Designing a nanobody against a Staphylococcaceae phosphoesterase

The target was the putative phosphoesterase BN1048_00331, or possibly one domain of it: MKFGIALFPSKKLQDTVNQYRKRYDARYSYIAPHITVKEAFEAEEHEKPQIAEFIKQVAAKHQPTEIEIKKVSSFAPKKQVVYFKVEPNETLSSIHDAFNEGGFYGKASHPFVPHFTLAQEDTAQKFEDTLSHLQMIGIEHSETLDKISLCVQLDNGIWHVTETFKLGQQ

The starting nanobody, numbered sequentially like the target: EVQLVESGGGLVQPGGSLRLSCAASGGTFSSSSIGWFRQAPGKEREFVAAITVSTGFAAYADSVKGRFTISADNSKNTAYLQMNSLKPEDTAVYYCAKGRGFNQFDWGQGTLVTVSS

In silico complex, binder last:
């Protein structure tokens, strides 16, 4: 089974991100807008209780955090991905490191850049047009994130949230 | 670098219409996004509309949706902003912009639109 760990934003931000993802992102119907803190990893169903307990422990050690989004950026030239950039955030970095620096289903394959994906394009020309367009529209948004979600990928490729864990649980 | 020149601004009564033009030289629109921004006195410049010229995809600020239409004519290297049902709140200097990537834009000099009785 493929699992992943993410934080999902408010409905307001999801609606904003999805108005672009409908047009520019083929994965639009497979997963809601999110920040990935653990990329997909393989585990057996019987391992899920231990995974959930570990996430619960990580969530309990962190407080709800305010995120800020002030610009549209990209991973070009390595990846033709356009995204809302989340400003540097110590809580998100600490959560990411908890899932990626220890022996928890491997290490991250790239540096942590918290973001919400808007577009994934096939050609360099379409990508530059899309990037400039979304940068003209821009973004200014802040909100508090207070939950970590465990996700599983279904056989049809859709990601389902199986459990949610509140940050700083009393 | 692209040089952008706006035209078509003026004084118009509430409920009236105006068409702004943005002419480009030193380059083309054909593989670019073109946008319109406006700045009212004492306010920050704000987004009005943008179009991806190659595909015709357009986006609008909520305050102008249904009233304004952005378009582009590649054969004339010109973008347009058709402004209908104008309101006093639409009074501003209107700027044309062309994207260069990395949050950089080429800007026009602006054209004044005044909506008043």
């Amino acid at each position: 089974m493929k699992f992943g760990i993410a934080l999902f934003p408010s409905k307001k931000l999801q609606d904003t991100v999805n108005q672009y993802r409908k047009r520019y992102d083929a994965r639009y119907s497979y997963i809601a807008p999110h920040i990935t803190v653990k990329e997909a990893f393989e585990a057996e169903e019987h391992e899920k209780p231990q995974i959930a307990e570990f996430i619960k422990q990580v969530a309990a050690k962190h407080q709800p955090t305010e995120i800020e989004i002030k610009k549209v950026s990209s991973f070009a030239p390595k990846k033709q991905v356009v995204y809302f950039k989340v400003e540097p955030n110590e809580t998100l970095s600490s959560i990411h490191d908890a899932f990626n620096e220890g022996g928890f289903y491997g290490k991250a394959s790239h540096p942590f850049v918290p973001h919400f994906t808007l577009a994934q394009e096939d050609t360099a020309q379409k990508f530059e047009d899309t990037l400039s367009h979304l940068q003209m529209i821009g973004i200014e948004h802040s909100e508090t994130l207070d939950k970590i979600s465990l996700c599983v990928q279904l056989d049809n490729g859709i990601w389902h949230v199986t459990e949610t864990f509140k940050l700083g649980q009393q | 670098e692209v040089q952008l020149v706006e035209s078509g601004g003026g004084l118009v009564q509430p409920g009236g219409s105006l068409r702004l033009s943005c002419a480009a030289s030193g380059g083309t629109f054909s593989s670019s996004s073109i946008g319109w921004f406006r700045q009212a006195p004492g306010k920050e410049r704000e987004f009005v509309a943008a179009i991806t010229v190659s595909t015709g995809f357009a986006a609008y600020a909520d305050s102008v949706k249904g009233r304004f239409t952005i378009s582009a004519d590649n054969s004339k290297n010109t973008a347009y902003l058709q402004m209908n049902s104008l309101k006093p709140e639409d009074t501003a200097v209107y700027y044309c912009a062309k994207g260069r990537g990395f949050n950089q834009f080429d800007w026009g000099q602006g054209t004044l639109v005044t909506v008043s009785s």

Every structure and binding outcome here was predicted by computer, and none was measured.

The first mutant was A50Q+F102I. The binder's A50, in CDR2, rested against target M136, while F102 in CDR3 grazed target Q135. Predicted binding was reduced, and the complex could not be modelled reliably. Polar glutamine may suit a methionine neighbor poorly, though either mutation could have been responsible.

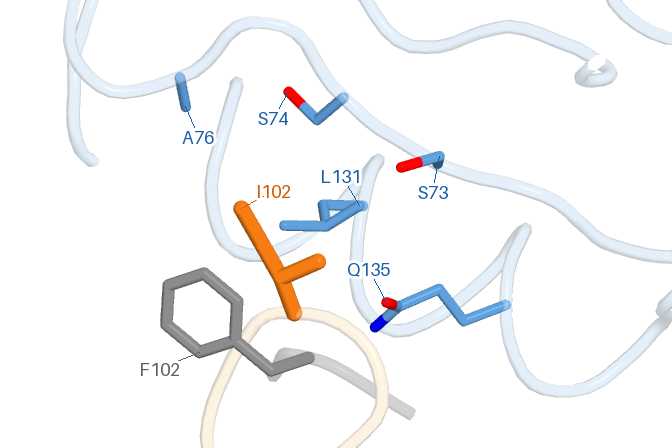
F102I near target L131 and Q135, with the old side chain gray, the new one orange and target residues blue. Only one of the repeated predictions is pictured each time, with dashes for its possible hydrogen bonds; the description keeps to bonds found in a majority of the models.

Next, again from the starting design, came S31R+S54K. S31 in CDR1 lay against target Q125 and hydrogen-bonded to it through the backbone, and S54 in CDR2 hydrogen-bonded to target D129. Computed binding went up, making this the running best. R31 only brushed the target, but the backbones of K54 and V53 now bonded to D129, and that of S33 to target S132. Positive charge plausibly suited the acidic E128 and D129.

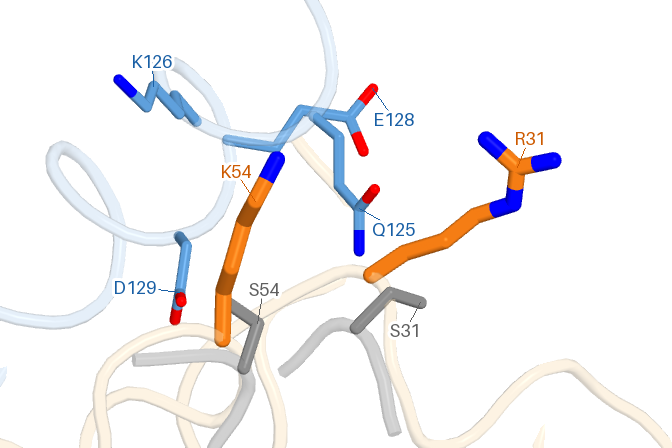
S31R+S54K beside target Q125, E128 and D129.

S30Y+T52F+V53L enlarged S30, which skimmed target Q125, T52, which sat against target D129 and H133, and V53, whose backbone bonded to D129. The mutant badly underperformed the running best in silico, with no dependable placement. The added bulk may have pushed CDR2 away from D129.

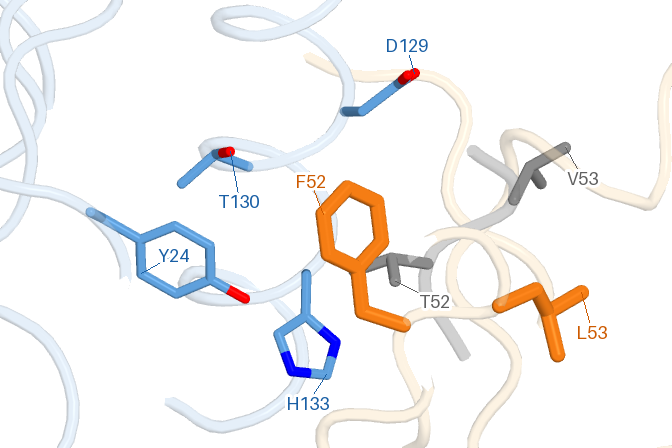
T52F+V53L near target Y24, D129 and H133.

In G35R+N103V, the CDR1 glycine had lightly touched target M136, and the CDR3 asparagine had hydrogen-bonded to target Q135. Computed binding fell sharply, leaving the arrangement uncertain. Arginine may not fit beside M136, and valine's side chain cannot hydrogen-bond.

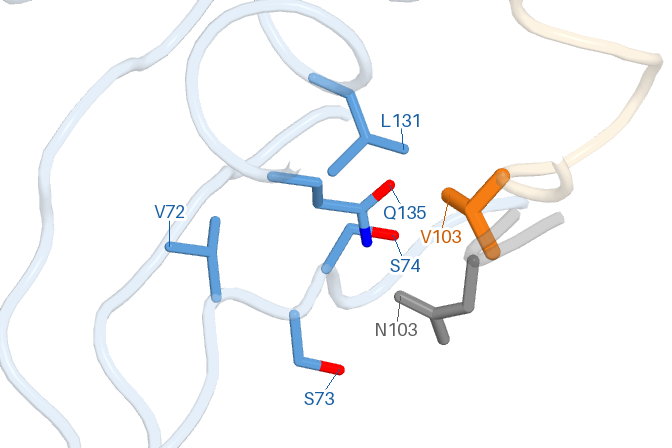
N103V, overlaid on the earlier design's pose, near target L131 and Q135.

S33F+V53T+F57L involved a busy CDR1 residue: S33 hydrogen-bonded to target D129 and S132 and nestled against S132 and H133. V53 had its backbone bond, and F57 in CDR2 leaned on target R23 and H133. The combination was computed to be strongly unfavorable. No credible complex emerged, perhaps because phenylalanine replaced a small hydroxyl group in a tight polar spot.

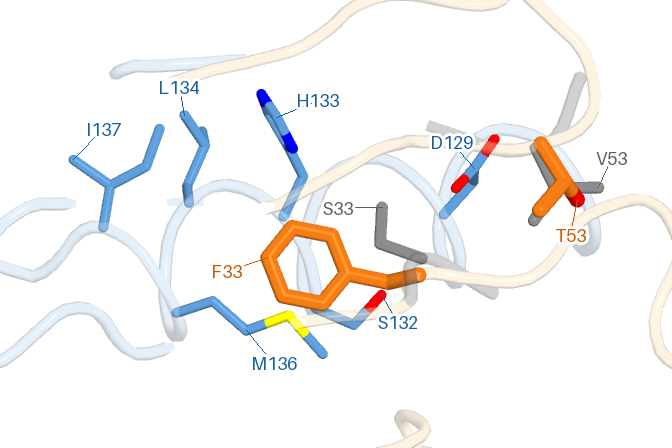
S33F+V53T, overlaid on the earlier design's pose, near target D129, S132 and H133.

S33T+A50V+N103D made subtler changes to that serine, the alanine on target M136 and the asparagine bonded to target Q135. Predicted binding was greatly reduced, without a trustworthy pose. Threonine keeps the hydroxyl, but its extra methyl might have disturbed the fit.

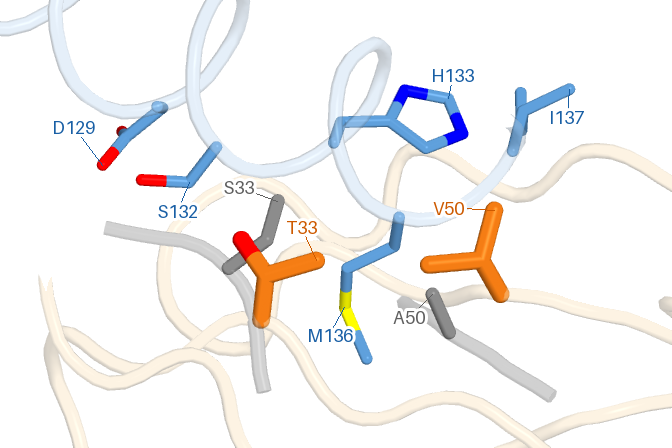
S33T+A50V near target D129, H133 and M136.

S33T+G99L+F102P paired the same threonine with CDR3 changes, where G99 had grazed target S132 and M136 and F102 now lay on target A76. This mutant underperformed heavily in silico and could not be placed with confidence. Crowding near S132 was one possible cause, and a loop stiffened by proline another.

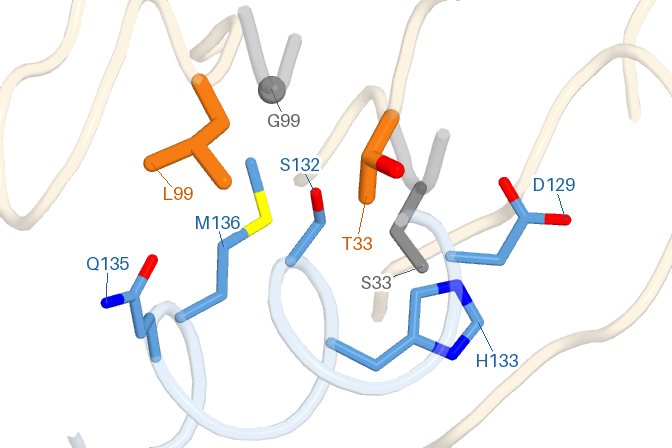
S33T+G99L near target S132, H133 and M136.

S33L+K54Y+G99Y altered S33 and K54, both bonded to target D129, and G99 at the edge of target S132 and M136. Computed binding dropped steeply, and the pose was unresolved. Leucine could not supply serine's side-chain hydrogen bonds, and the tyrosine at 99 may have lacked room.

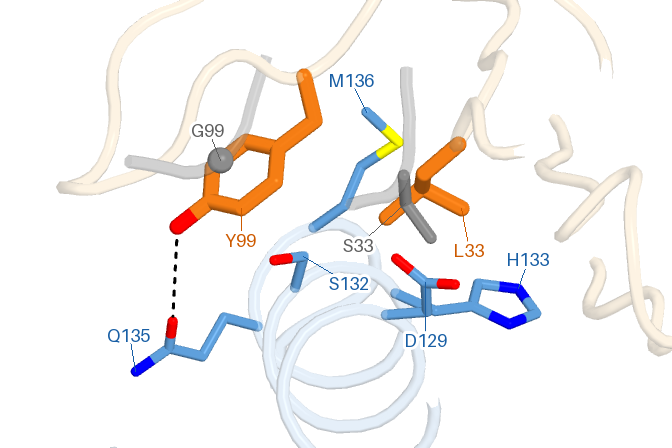
S33L+G99Y around target D129, S132 and M136.

In V53N+K98G+G99N, the valine had a backbone bond to target D129, while both CDR3 residues had faint contact with target M136. The set was computed to be highly unfavorable, with no convincing complex. Such light contacts explained little, although shifting a glycine may have reshaped CDR3.

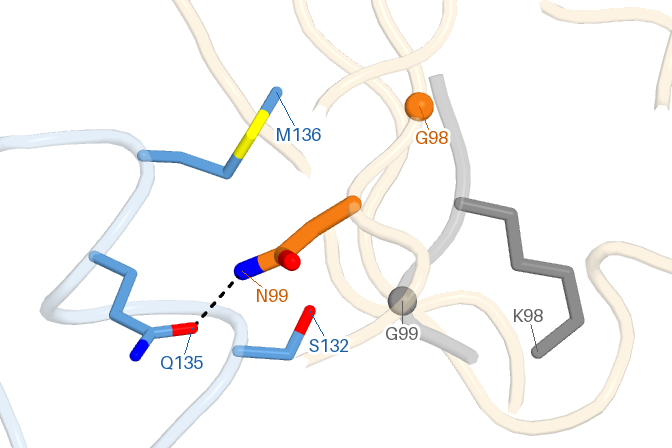
K98G+G99N near target S132, Q135 and M136.

Then came S32Y+V53G+G101R. S32 in CDR1 skimmed target E128, D129 and S132, V53 bonded to D129, and G101 in CDR3 had no lasting contact. The mutant outperformed in silico and became the running best. Y32 settled against E128, G53 kept the backbone bond, and R101 stayed free, though N103 lost its bond to target Q135. The ring's added surface may have helped, and position 53 apparently needed no side chain.

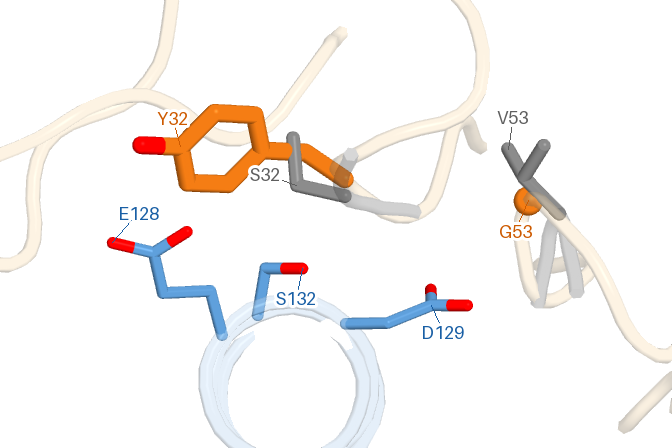
S32Y+V53G beside target E128, D129 and S132.

Y32D+G53D+F105Y changed that tyrosine on target E128, the glycine bonded to target D129, and CDR3's F105, which lay across target Q135 and M136. Predicted binding was much reduced, and no reliable pose remained. Aspartates facing an acidic patch would probably be repelled, though the new hydroxyl near M136 might also have hurt.

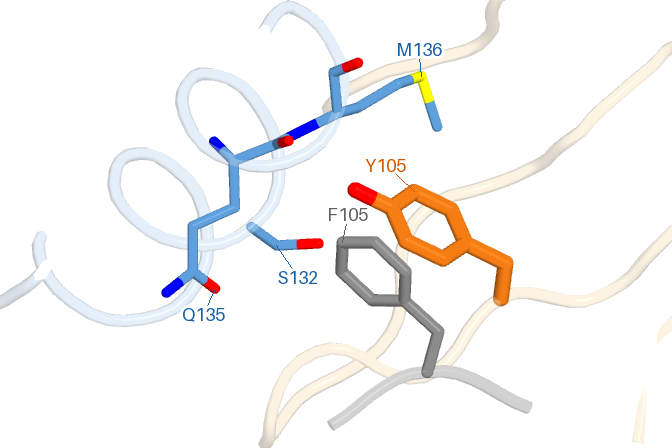
F105Y near target S132, Q135 and M136.

R31T+S33T+F57S replaced R31, by now in a salt bridge with target E128, the hydrogen-bonding S33, and F57 on target R23 and H133. Computed binding went far down. T31 and S57 made only glancing contacts. T33 retained its packing and a bond to the target's D129 backbone but lost serine's other bonds. Y32 left E128, and G53 and K54 let go of D129, although N103 regained target Q135. The grip around D129 seemed to have loosened as a whole.

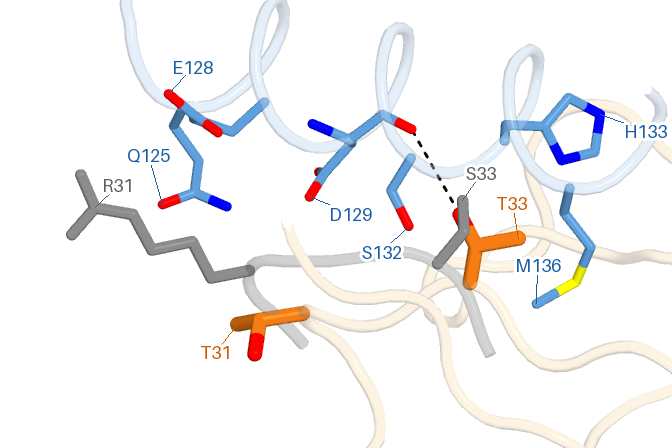
R31T+S33T near target E128, D129, S132 and H133.

In G56K+F102G+N103D, neither G56 in CDR2 nor F102 had a persistent target contact at this stage, and N103 just reached target S74, L131 and Q135. Predicted binding was improved, giving a new running best. K56 and G102 stayed off the target, while D103 hydrogen-bonded to Q135. R31 gained a backbone-to-backbone bond with target D129, and S33 a bond to target H133. Aspartate is a good acceptor for glutamine's amide, but its share of the gain was not isolated.

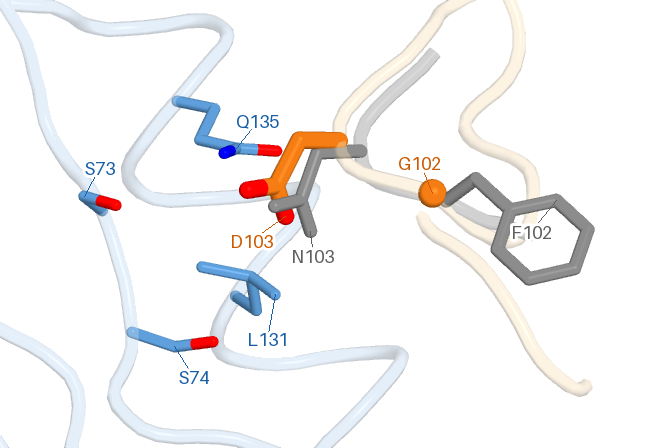
F102G+N103D near target S74, L131 and Q135.

A50V+A59H enlarged the CDR2 alanines resting on target M136 and I137, respectively. Predicted binding was essentially unchanged, so the running best stood. V50 spread across target H133, M136 and I137, and H59 stayed on I137, but R31 lost its packing on target E128 and K54 its bond to target D129. Gains and losses may have cancelled.

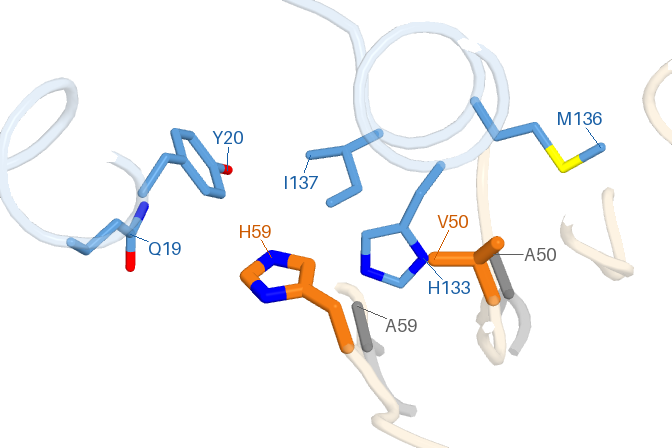
A50V+A59H near target H133, M136 and I137.

G35D+I51Q+T52L changed G35 and CDR2's I51, which brushed target M136 and H133, respectively, and T52, seated on target D129 and H133. The mutant fell far short in silico, with an indeterminate pose. Charge beside methionine, a polar residue at a normally inward-facing position, or bulk at 52 could each have contributed.

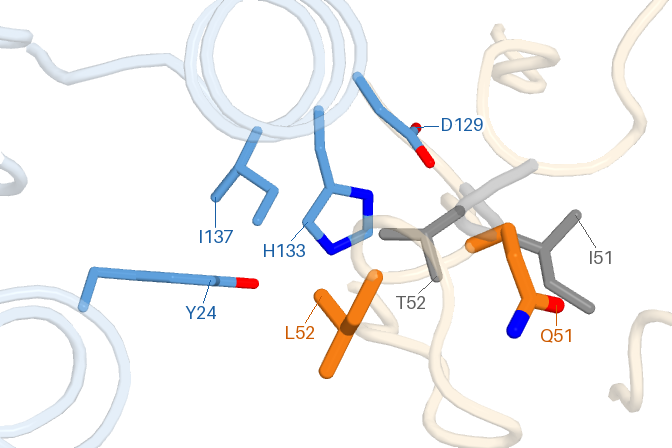
I51Q+T52L, overlaid on the earlier design's pose, near target Y24, D129 and H133.

T52Q+A97S+G99V revisited that threonine, along with A97 and G99 in CDR3, both lightly touching target M136. The result was computed to be unfavorable. Q52 hydrogen-bonded to target Y24, S97 and V99 pressed on M136, and D103 formed a salt bridge with target K71. Yet R31 and Y32 lost their packing on target E128, and R31 its backbone bond to target D129. The larger residues may have won new contacts by displacing CDR1.

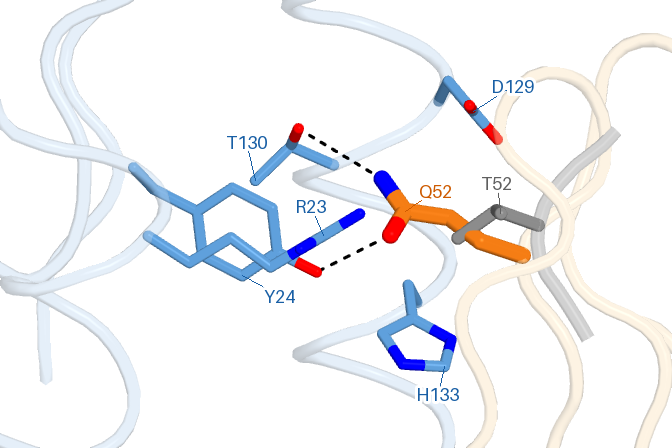
T52Q near target Y24, D129 and H133.

The overall best therefore carried S31R+S32Y+V53G+S54K+G56K+G101R+F102G+N103D. Its predicted binding was far better than at the start, with moderate confidence in the interface.

Its sequence was: EVQLVESGGGLVQPGGSLRLSCAASGGTFSRYSIGWFRQAPGKEREFVAAITGKTKFAAYADSVKGRFTISADNSKNTAYLQMNSLKPEDTAVYYCAKGRRGDQFDWGQGTLVTVSS

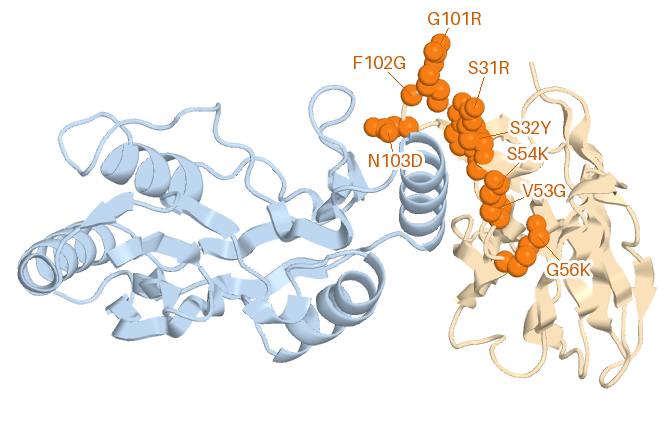
The whole final complex, with the target pale blue, the binder pale orange and side chains that differ from the start as orange spheres.

So what did this target want? The predictions favored a close hold on the helical stretch from target E128 to I137. At the acidic end, that meant positive R31 and aromatic Y32 against E128, with the backbones of G53 and K54 bonded to D129. In the middle, it meant small polar S33 and T52 against H133, with F57 reaching target R23. Further along, framework F37 and F47, together with A50, A59 and F105, covered hydrophobic M136 and I137, while D103 hydrogen-bonded to Q135. Positions 50 and 59 tolerated modest growth without predicted gain.

The predictions disfavored negative charge facing E128 and D129, and every mutant that replaced S33, even with threonine, or enlarged G35, T52 or G99. Because mutations always came in groups, those warnings apply to combinations more firmly than to any single residue.